# Substitutions in a minibinder against 8-oxo-dGTP diphosphatase

The starting design was a 91-residue minibinder, modelled with its first and fifth helices against the target, 8-oxo-dGTP diphosphatase.

Target sequence: MKQIEVVAAIICNGGKIFATQRGYGEWKDWWEFPGGKIEIGESPEQALCREIREELATEISVGKLLHTVEYDYPHFHLTMHCYLCKVESGNLTLLEHEAAKWLSLDNLHSVNWLPADREVLEYLEK

Starting design: SGLLSILFHLKRFAKKNNISFDKIEEYAKIVLPEFTDSFLSKFREFRRRVEALGGDDDDEDELEDFDDDGFDGLFELYFGVRELRRALKRQ

In silico complex, binder last:
């Protein structure tokens, strides 16, 4: 089974987290934490900053690793490292995603999360 | 409809960044080696249909009959498209 290793940013502000809606592909319209693949030669933090710059035109500081998800999709295994992040500069401009929401901890389940991303929610509710 | 949504995404990306369809095909051969034959087959059909519509048309209704059945590896292609976009922006 093919292996894919990604990083995801849990961007926090004022007790809310930033969720994005996928705009294309098989899981179009499903919700996720923004991020992407770790490229050869990158640390996880470097990959995450690059992905958020590319997707949201935004500079982030990368904090603590909250949780790593291991999930089997039909044709590949996903390893997703989820980091707590804060915005340093930029306006979270949607360059790739079709929509976004700031969700309070009481409202995390109000959107249709991708299966791997849904596992992260319980670690935010602690 | 997952493949068609990817193809329209690439078309919008290319238009926004002033990138030709020829450049997309060129870089796909480098970035998407596992999908080169299958992706290019579908992309060329897509390109032909879009060019027949005048080249500037965003009318997705005209391609509702586009054959995206039988494309293997759509999940993996999603991640490959992100790599393709990055390679194209390095112009």
């Amino acid at each position: 089974m093919k292996q894919i290793e990604v990083v995801a940013a849990i961007i926090c502000n004022g007790g809310k987290i930033f969720a994005t809606q996928r705009g294309y592909g098989e899981w179009k319209d499903w919700w996720e934490f923004p991020g992407g693949k770790i490229e050869i030669g990158e640390s996880p933090e470097q990959a995450l900053c690059r992905e958020i710059r590319e997707e949201l035109a935004t500079e982030i500081s990368v904090g603590k690793l909250l949780h790593t998800v291991e999930y089997d999709y039909p044709h590949f295994h996903l390893t997703m490292h989820c980091y707590l992040c804060k915005v340093e500069s930029g306006n979270l401009t949607l360059l790739e995603h079709e929509a976004a929401k700031w969700l309070s901890l009481d409202n995390l389940h109000s959107v249709n999360w991708l299966p791997a991303d849904r596992e992260v929610l319980e670690y935010l509710e602690k | 409809s997952g493949l068609l949504s990817i193809l329209f995404h690439l078309k919008r990306f290319a238009k926004k960044n002033n990138i030709s369809f020829d450049k997309i095909e060129e870089y796909a051969k480098i970035v998407l080696p596992e999908f080169t034959d299958s992706f290019l087959s579908k992309f060329r059909e897509f390109r032909r249909r879009v060019e027949a519509l005048g080249g500037d048309d965003d009318d997705e209704d005209e391609l509702e009959d586009f054959d995206d059945d039988g494309f293997d590896g759509l999940f993996e292609l999603y991640f490959g498209v992100r790599e393709l976009r990055r390679a194209l922006k390095r112009q």

On binder helix 1, Ser5, Ile6 and His9 lay along the target loop containing Tyr24 and Gly25. On helix 5, Phe75 and Phe79 covered a hydrophobic patch, Tyr78 met target Arg22, and Arg82, Arg85 and Arg86 faced a cluster of target glutamates.

All structures and outcomes came from calculation, not from laboratory measurement. Each trial was compared with the template, the best design up to that point.

## Trial 1: Ile6 to His and His9 to Val

Changing Ile6 to His and His9 to Val was predicted to weaken binding. In the template, these helix 1 residues rested on target Gly25 and Tyr24, respectively. The variant could not be placed reliably, so the loss of that packing was only a possible cause.

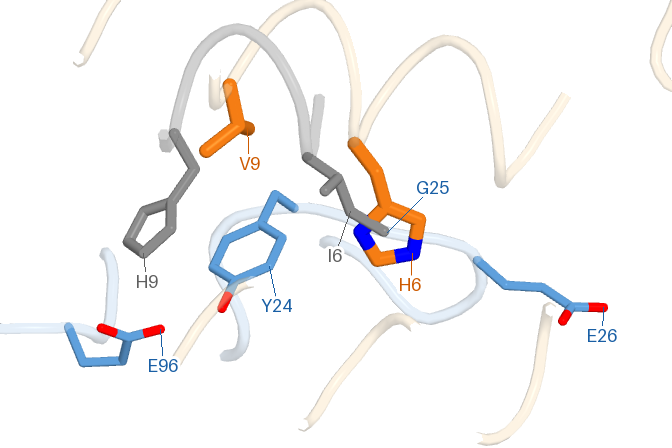
Ile6 to His and His9 to Val, with old side chains gray, new ones orange, and target Tyr24, Gly25, Glu26 and Glu96 blue. Dashes in these pictures mark polar contacts in a single prediction; the text counts only contacts that most of the models share.

## Trial 2: Lys16 to Val

Lys16 to Val left predicted binding about the same and was not kept. The lysine, on helix 1, only grazed target Leu95, and valine made no lasting contact, suggesting that little was at stake there.

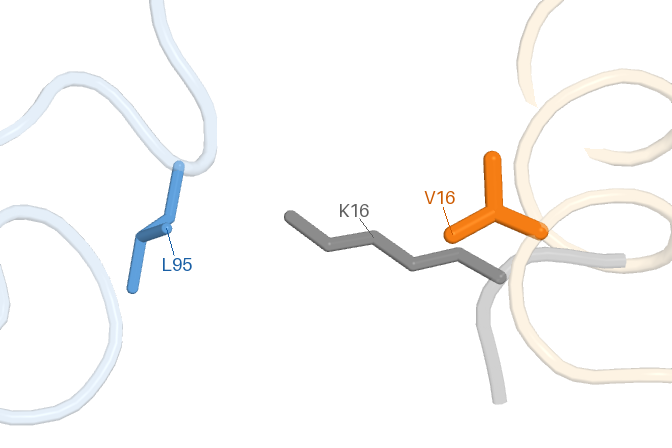
Lys16 to Val beside target Leu95.

## Trial 3: His9 to Phe and Arg86 to Tyr

Together, His9 to Phe and Arg86 to Tyr scored below the template. His9 had leaned on target Tyr24, while Arg86 had formed salt bridges with target Glu39 and Glu54. No dependable complex emerged, but a neutral tyrosine could not have preserved those charge pairs.

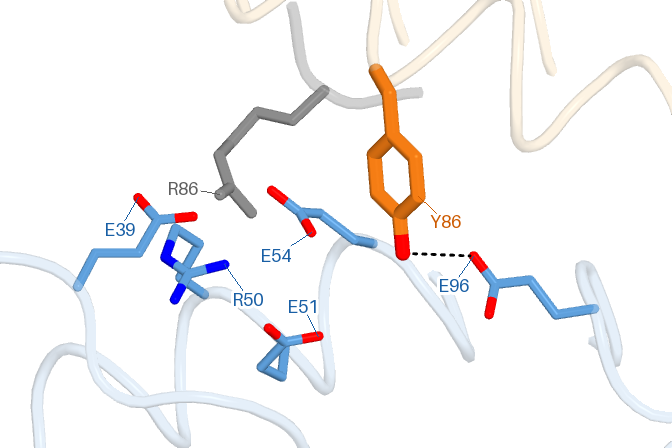
Arg86 to Tyr with target Glu39, Arg50, Glu51 and Glu54.

## Trial 4: Ser5 to Gln and His9 to Phe

Ser5 to Gln with His9 to Phe gave a predicted loss. Both original residues touched target Tyr24, and the serine hydrogen-bonded to the backbone of target Gly25. Glutamine may have been too long for that bond, although the variant's placement was uncertain and neither substitution was tested alone.

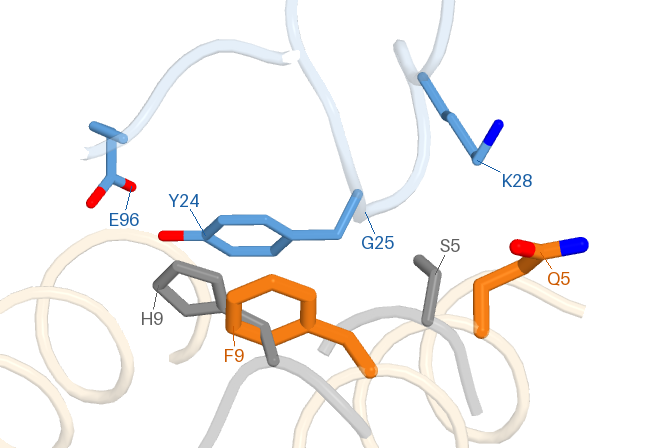
Ser5 to Gln and His9 to Phe near target Tyr24 and Gly25.

## Trial 5: Arg82 to His

Arg82 to His was expected to hurt binding. From helix 5, the arginine had paired with target Glu51, Glu55 and Glu96 and hydrogen-bonded to the backbone of target Gly35. The variant found no convincing fit, probably because the shorter, mostly neutral histidine could not span this acidic site.

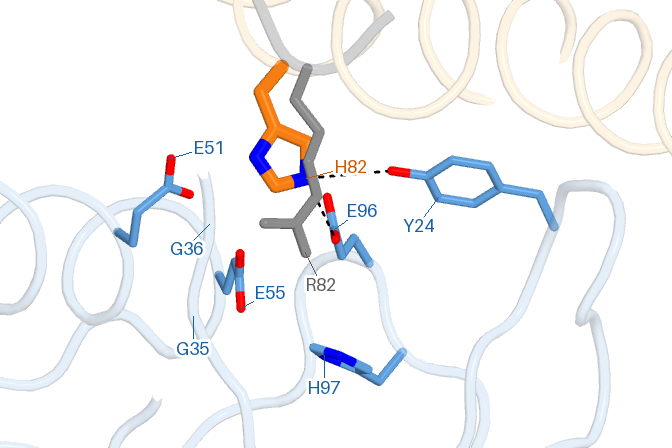
Arg82 to His among target Gly35, Glu51, Glu55 and Glu96.

## Trial 6: Arg82 to Phe and Glu83 to Ile

A predicted loss followed Arg82 to Phe and Glu83 to Ile. The pair removed an unfavorable negative charge near target Glu39, but also the arginine that served the glutamate cluster. That cost plausibly outweighed any relief, though the new contacts could not be established.

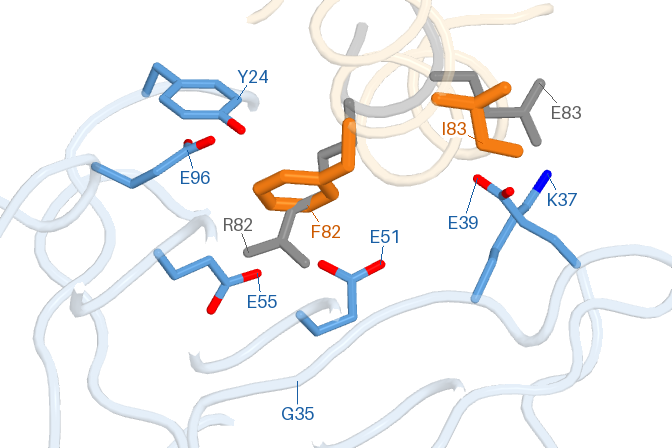
Arg82 to Phe and Glu83 to Ile with target Glu39, Glu51, Glu55 and Glu96.

## Trial 7: His9 to Trp and Tyr78 to Glu

His9 to Trp with Tyr78 to Glu scored about level with the template, which was retained. Trp9 preserved the contact with target Tyr24 and added packing and a backbone hydrogen bond to target Glu96. Binder Val81 also reached Tyr24.

Tyr78 had lain against target Arg22 and Tyr24, hydrogen-bonding to the arginine. Glu78 instead formed a salt bridge with Arg22, touched target Gly25 and bonded to the backbone of target Glu26, close to that residue's negative charge. Gains and costs may have cancelled.

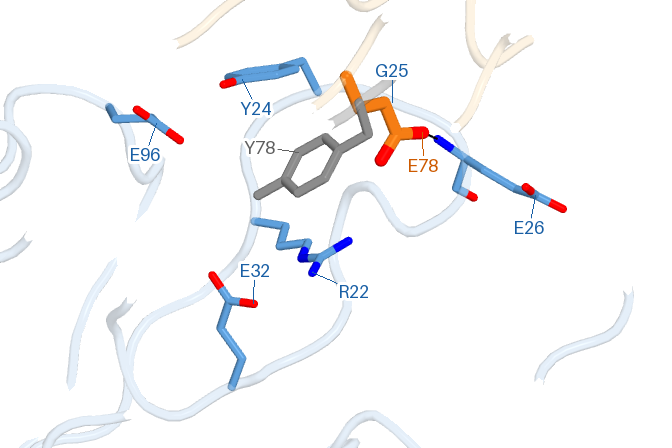
Tyr78 to Glu with target Arg22, Tyr24, Gly25 and Glu26.

## Trial 8: Phe75 to Ile and Glu76 to Gln

The combination of Phe75 to Ile and Glu76 to Gln was predicted to weaken binding. On helix 5, Phe75 had packed against target Phe76, while binder Glu76 only brushed target Lys2 and His75. Without a trustworthy model of the variant complex, the cause remained unclear.

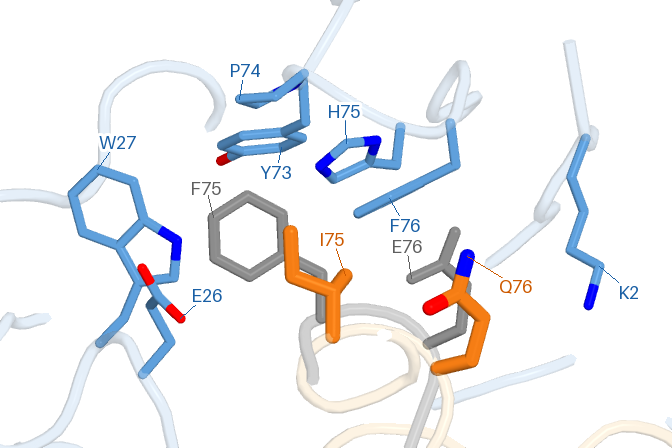
Phe75 to Ile and Glu76 to Gln, overlaid on the template's pose, near target Lys2, His75 and Phe76.

## Trial 9: Gly2 to Asn and Glu34 to Asn

With Gly2 to Asn and Glu34 to Asn, the design scored below the template. Gly2, on helix 1, skimmed target Gly25 and Glu26, and Glu34, in a binder loop, had no stable partner on the target. These sparse contacts did not explain the loss, and the variant's position was unresolved.

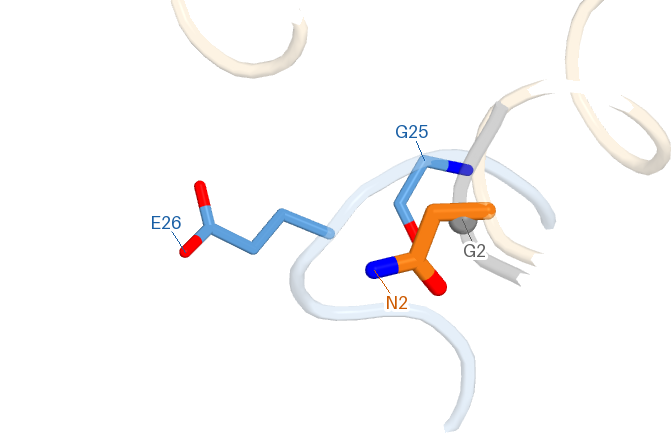
Gly2 to Asn beside target Gly25 and Glu26.

## Trial 10: His9 to Phe and Arg82 to Glu

His9 to Phe and Arg82 to Glu were jointly expected to hurt. The complex was too uncertain to show whether Phe9 still met target Tyr24. Reversing the charge at position 82, however, would be likely to turn attraction to target Glu51, Glu55 and Glu96 into repulsion.

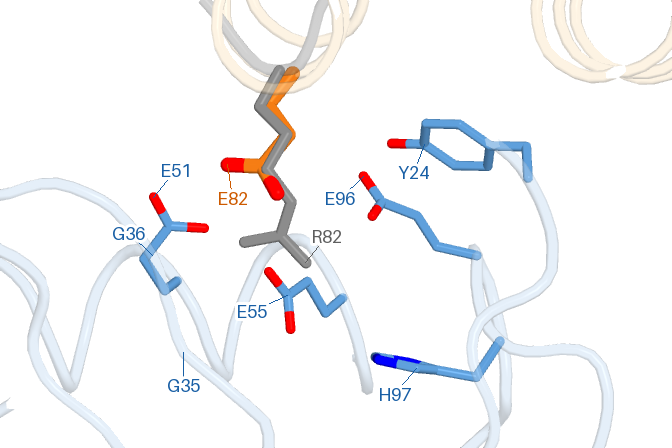
Arg82 to Glu among target Glu51, Glu55 and Glu96.

## Trial 11: Ser1 to Gln and Gly2 to Ala

Ser1 to Gln with Gly2 to Ala made no appreciable predicted difference, and the starting design remained the template. Neither residue at position 1 engaged the target steadily. Ala2 settled against target Gly25 and Glu26, which glycine had scarcely reached, but this apparently added little.

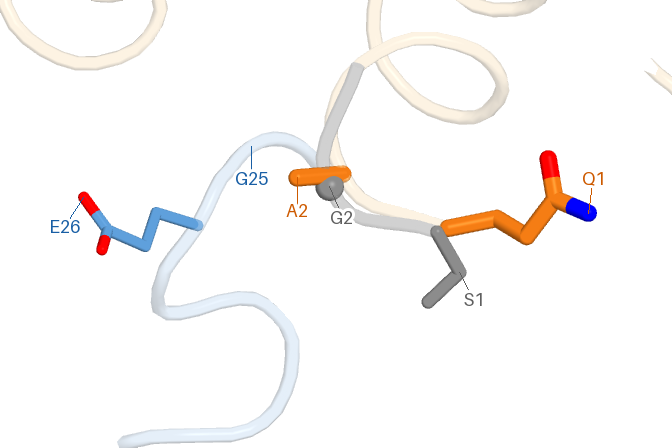
Ser1 to Gln and Gly2 to Ala with target Gly25 and Glu26.

## Trial 12: Phe79 to Tyr

Phe79 to Tyr was predicted to strengthen binding, and the variant became the template. Both rings packed from helix 5 against target Ile4, Val6 and Lys37, so the contacts did not explain the gain. A hydroxyl may suit a hydrophobic patch bordered by lysine.

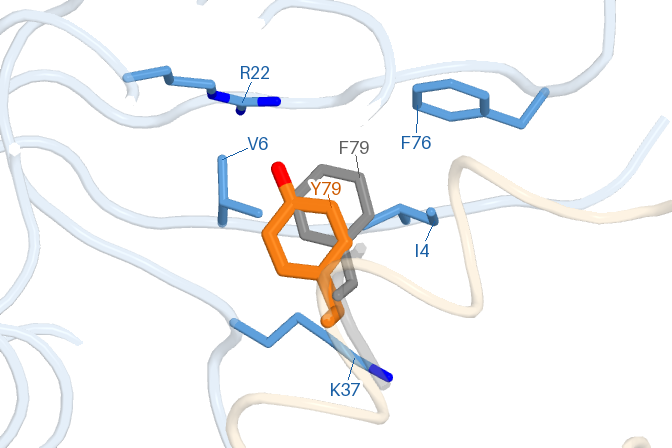
Phe79 to Tyr against target Ile4, Val6 and Lys37.

## Trial 13: Arg12 to Glu

Arg12 to Glu scored about the same as the template and was set aside. Neither side chain held a contact with the target, which probably explained why this helix 1 position tolerated charge reversal.

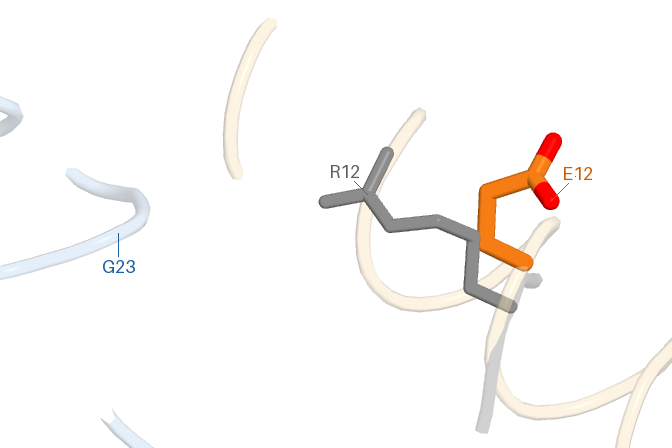
Arg12 to Glu with target Gly23.

## Trial 14: Gly73 to Asp

Gly73 to Asp brought a predicted gain and was carried forward. The glycine, in a binder loop, had no steady partner, whereas aspartate formed a salt bridge with target Lys2, a plausible source of the gain.

Contacts also shifted elsewhere. Binder Ser5 moved its packing from target Tyr24 to Gly25, and target Glu96 gained a hydrogen bond from binder Tyr78 and packing from Arg82. Binder Glu83 and Arg86 lost salt bridges to target Lys37 and Glu39, respectively.

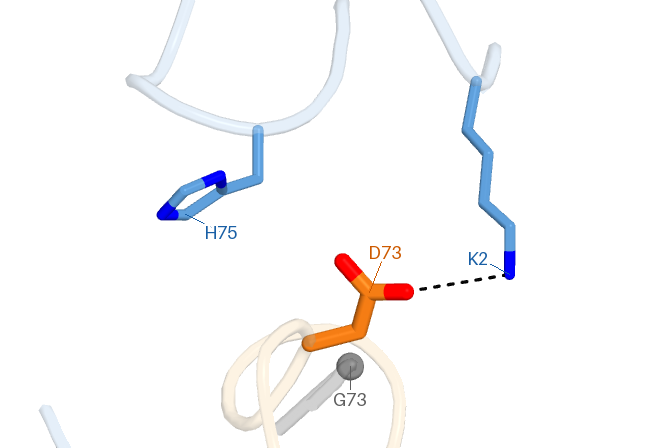
Gly73 to Asp near target Lys2 and His75.

## Trial 15: Phe75 to Val and Lys89 to Leu

Phe75 to Val with Lys89 to Leu was expected to help, and both helix 5 substitutions entered the template. Phe75 had by then rested on target Trp27, Tyr73 and Phe76, whereas the smaller valine met target Ile4 and Phe76. Position 89 had no persistent contact either way, and binder Tyr78 lost its hydrogen bond to target Glu96. Valine may have fitted the patch better, but its effect was not isolated, and the similar isoleucine had been part of a predicted loss in trial 8.

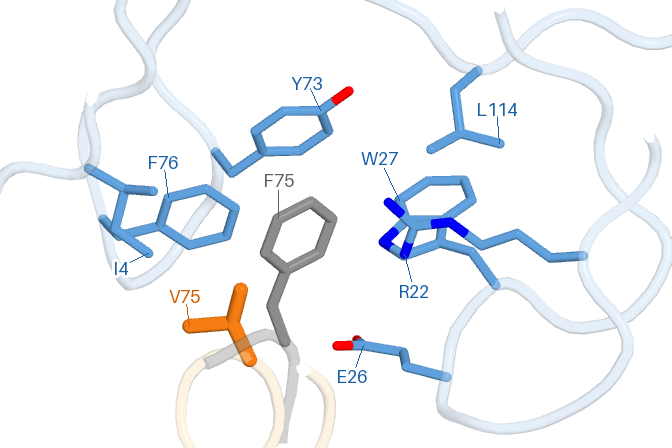
Phe75 to Val with target Ile4, Trp27, Tyr73 and Phe76.

## Trial 16: Tyr78 to Glu

On its own, Tyr78 to Glu scored far below the template. The tyrosine had hydrogen-bonded to target Arg22 and packed against it and Tyr24, and the variant could not be positioned with confidence. Trp9 may have compensated for the missing ring in trial 7, although the template had also changed since then.

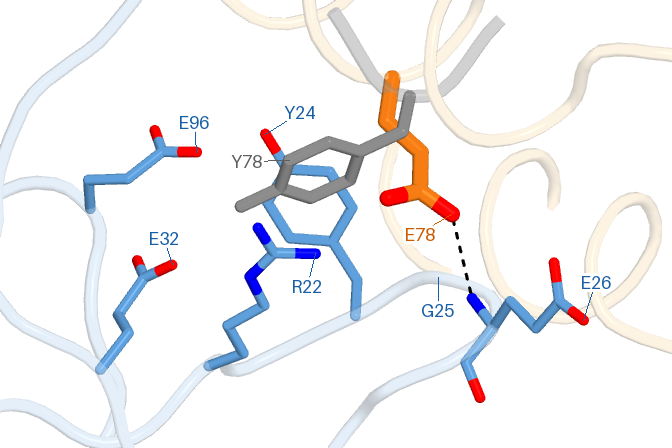
Tyr78 to Glu beside target Arg22, Tyr24 and Glu26.

## Trial 17: Arg86 to Tyr

Arg86 to Tyr produced a large predicted loss. Despite lying near the positive target Arg50, the arginine had bridged to target Glu51, Glu54 and Glu55 in this template. Tyrosine yielded no reliable arrangement, suggesting that the charge mattered and that this substitution had also contributed to the loss in trial 3.

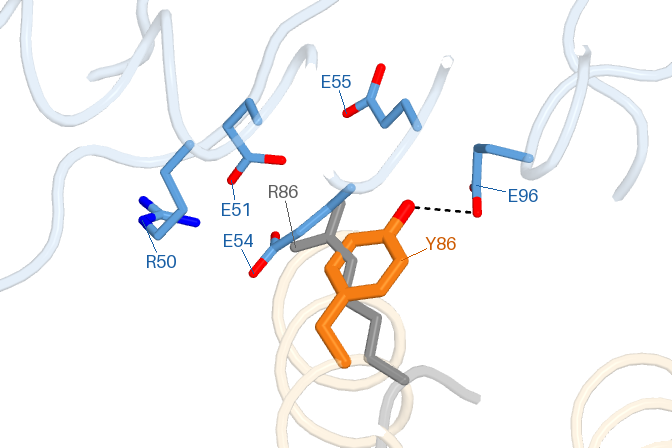
Arg86 to Tyr among target Arg50, Glu51, Glu54 and Glu55.

## Trial 18: Gly2 to Tyr

Gly2 to Tyr was predicted to weaken binding and was not adopted. Tyrosine packed against target Glu26, which glycine had only brushed, but binder Ser5 lost its hydrogen bond to the backbone of target Gly25. Since alanine had been tolerated, the larger side chain may have displaced helix 1.

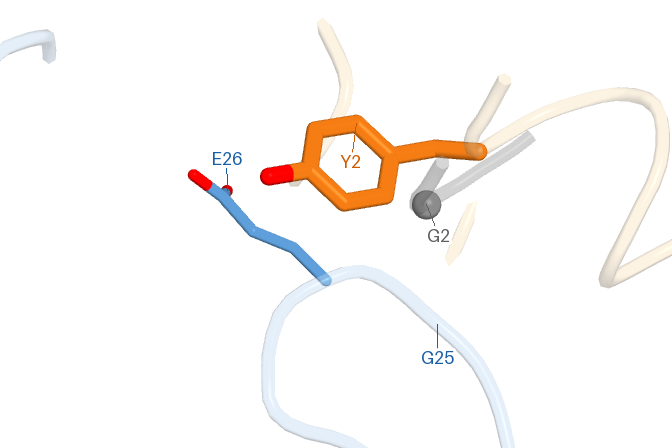
Gly2 to Tyr beside target Gly25 and Glu26.

## The final design and what the target favors

The best design carried Gly73 to Asp, Phe75 to Val, Phe79 to Tyr and Lys89 to Leu. It scored far above the starting design, and its interface was modelled with confidence.

Final design: SGLLSILFHLKRFAKKNNISFDKIEEYAKIVLPEFTDSFLSKFREFRRRVEALGGDDDDEDELEDFDDDGFDDLVELYYGVRELRRALLRQ

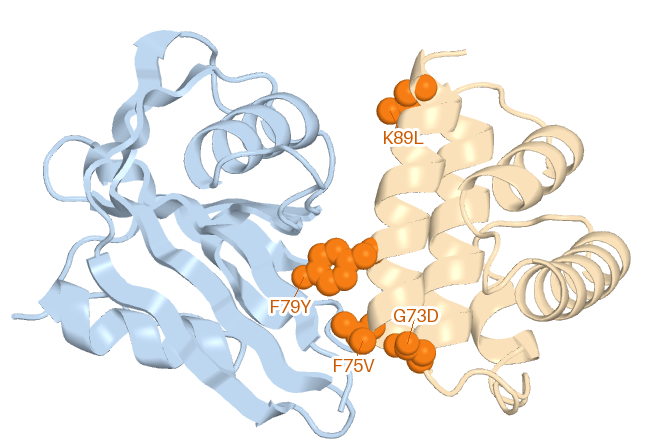
The final complex, with the target pale blue, the binder pale orange and side chains that differ from the start as orange spheres.

The predictions favored long, positive side chains facing the target's acidic cluster of Glu51, Glu54, Glu55 and Glu96. Binder Arg82 and Arg86 filled this role, alongside the untested Arg85. Along the same helix, they favored tyrosine at 78 against target Arg22 and Tyr24, tyrosine at 79 against target Ile4 and Lys37 and, less certainly, valine at 75 against target Ile4 and Phe76. Aspartate at binder position 73 was also preferred, although its salt bridge to target Lys2 was not among the final contacts.

On helix 1, the models supported keeping Ser5, Ile6 and His9 against target Tyr24 and Gly25, with a small residue at position 2. The changes to avoid were adding bulk at position 2, exchanging Tyr78 alone for glutamate, and removing or reversing the positive charge at 82 or 86.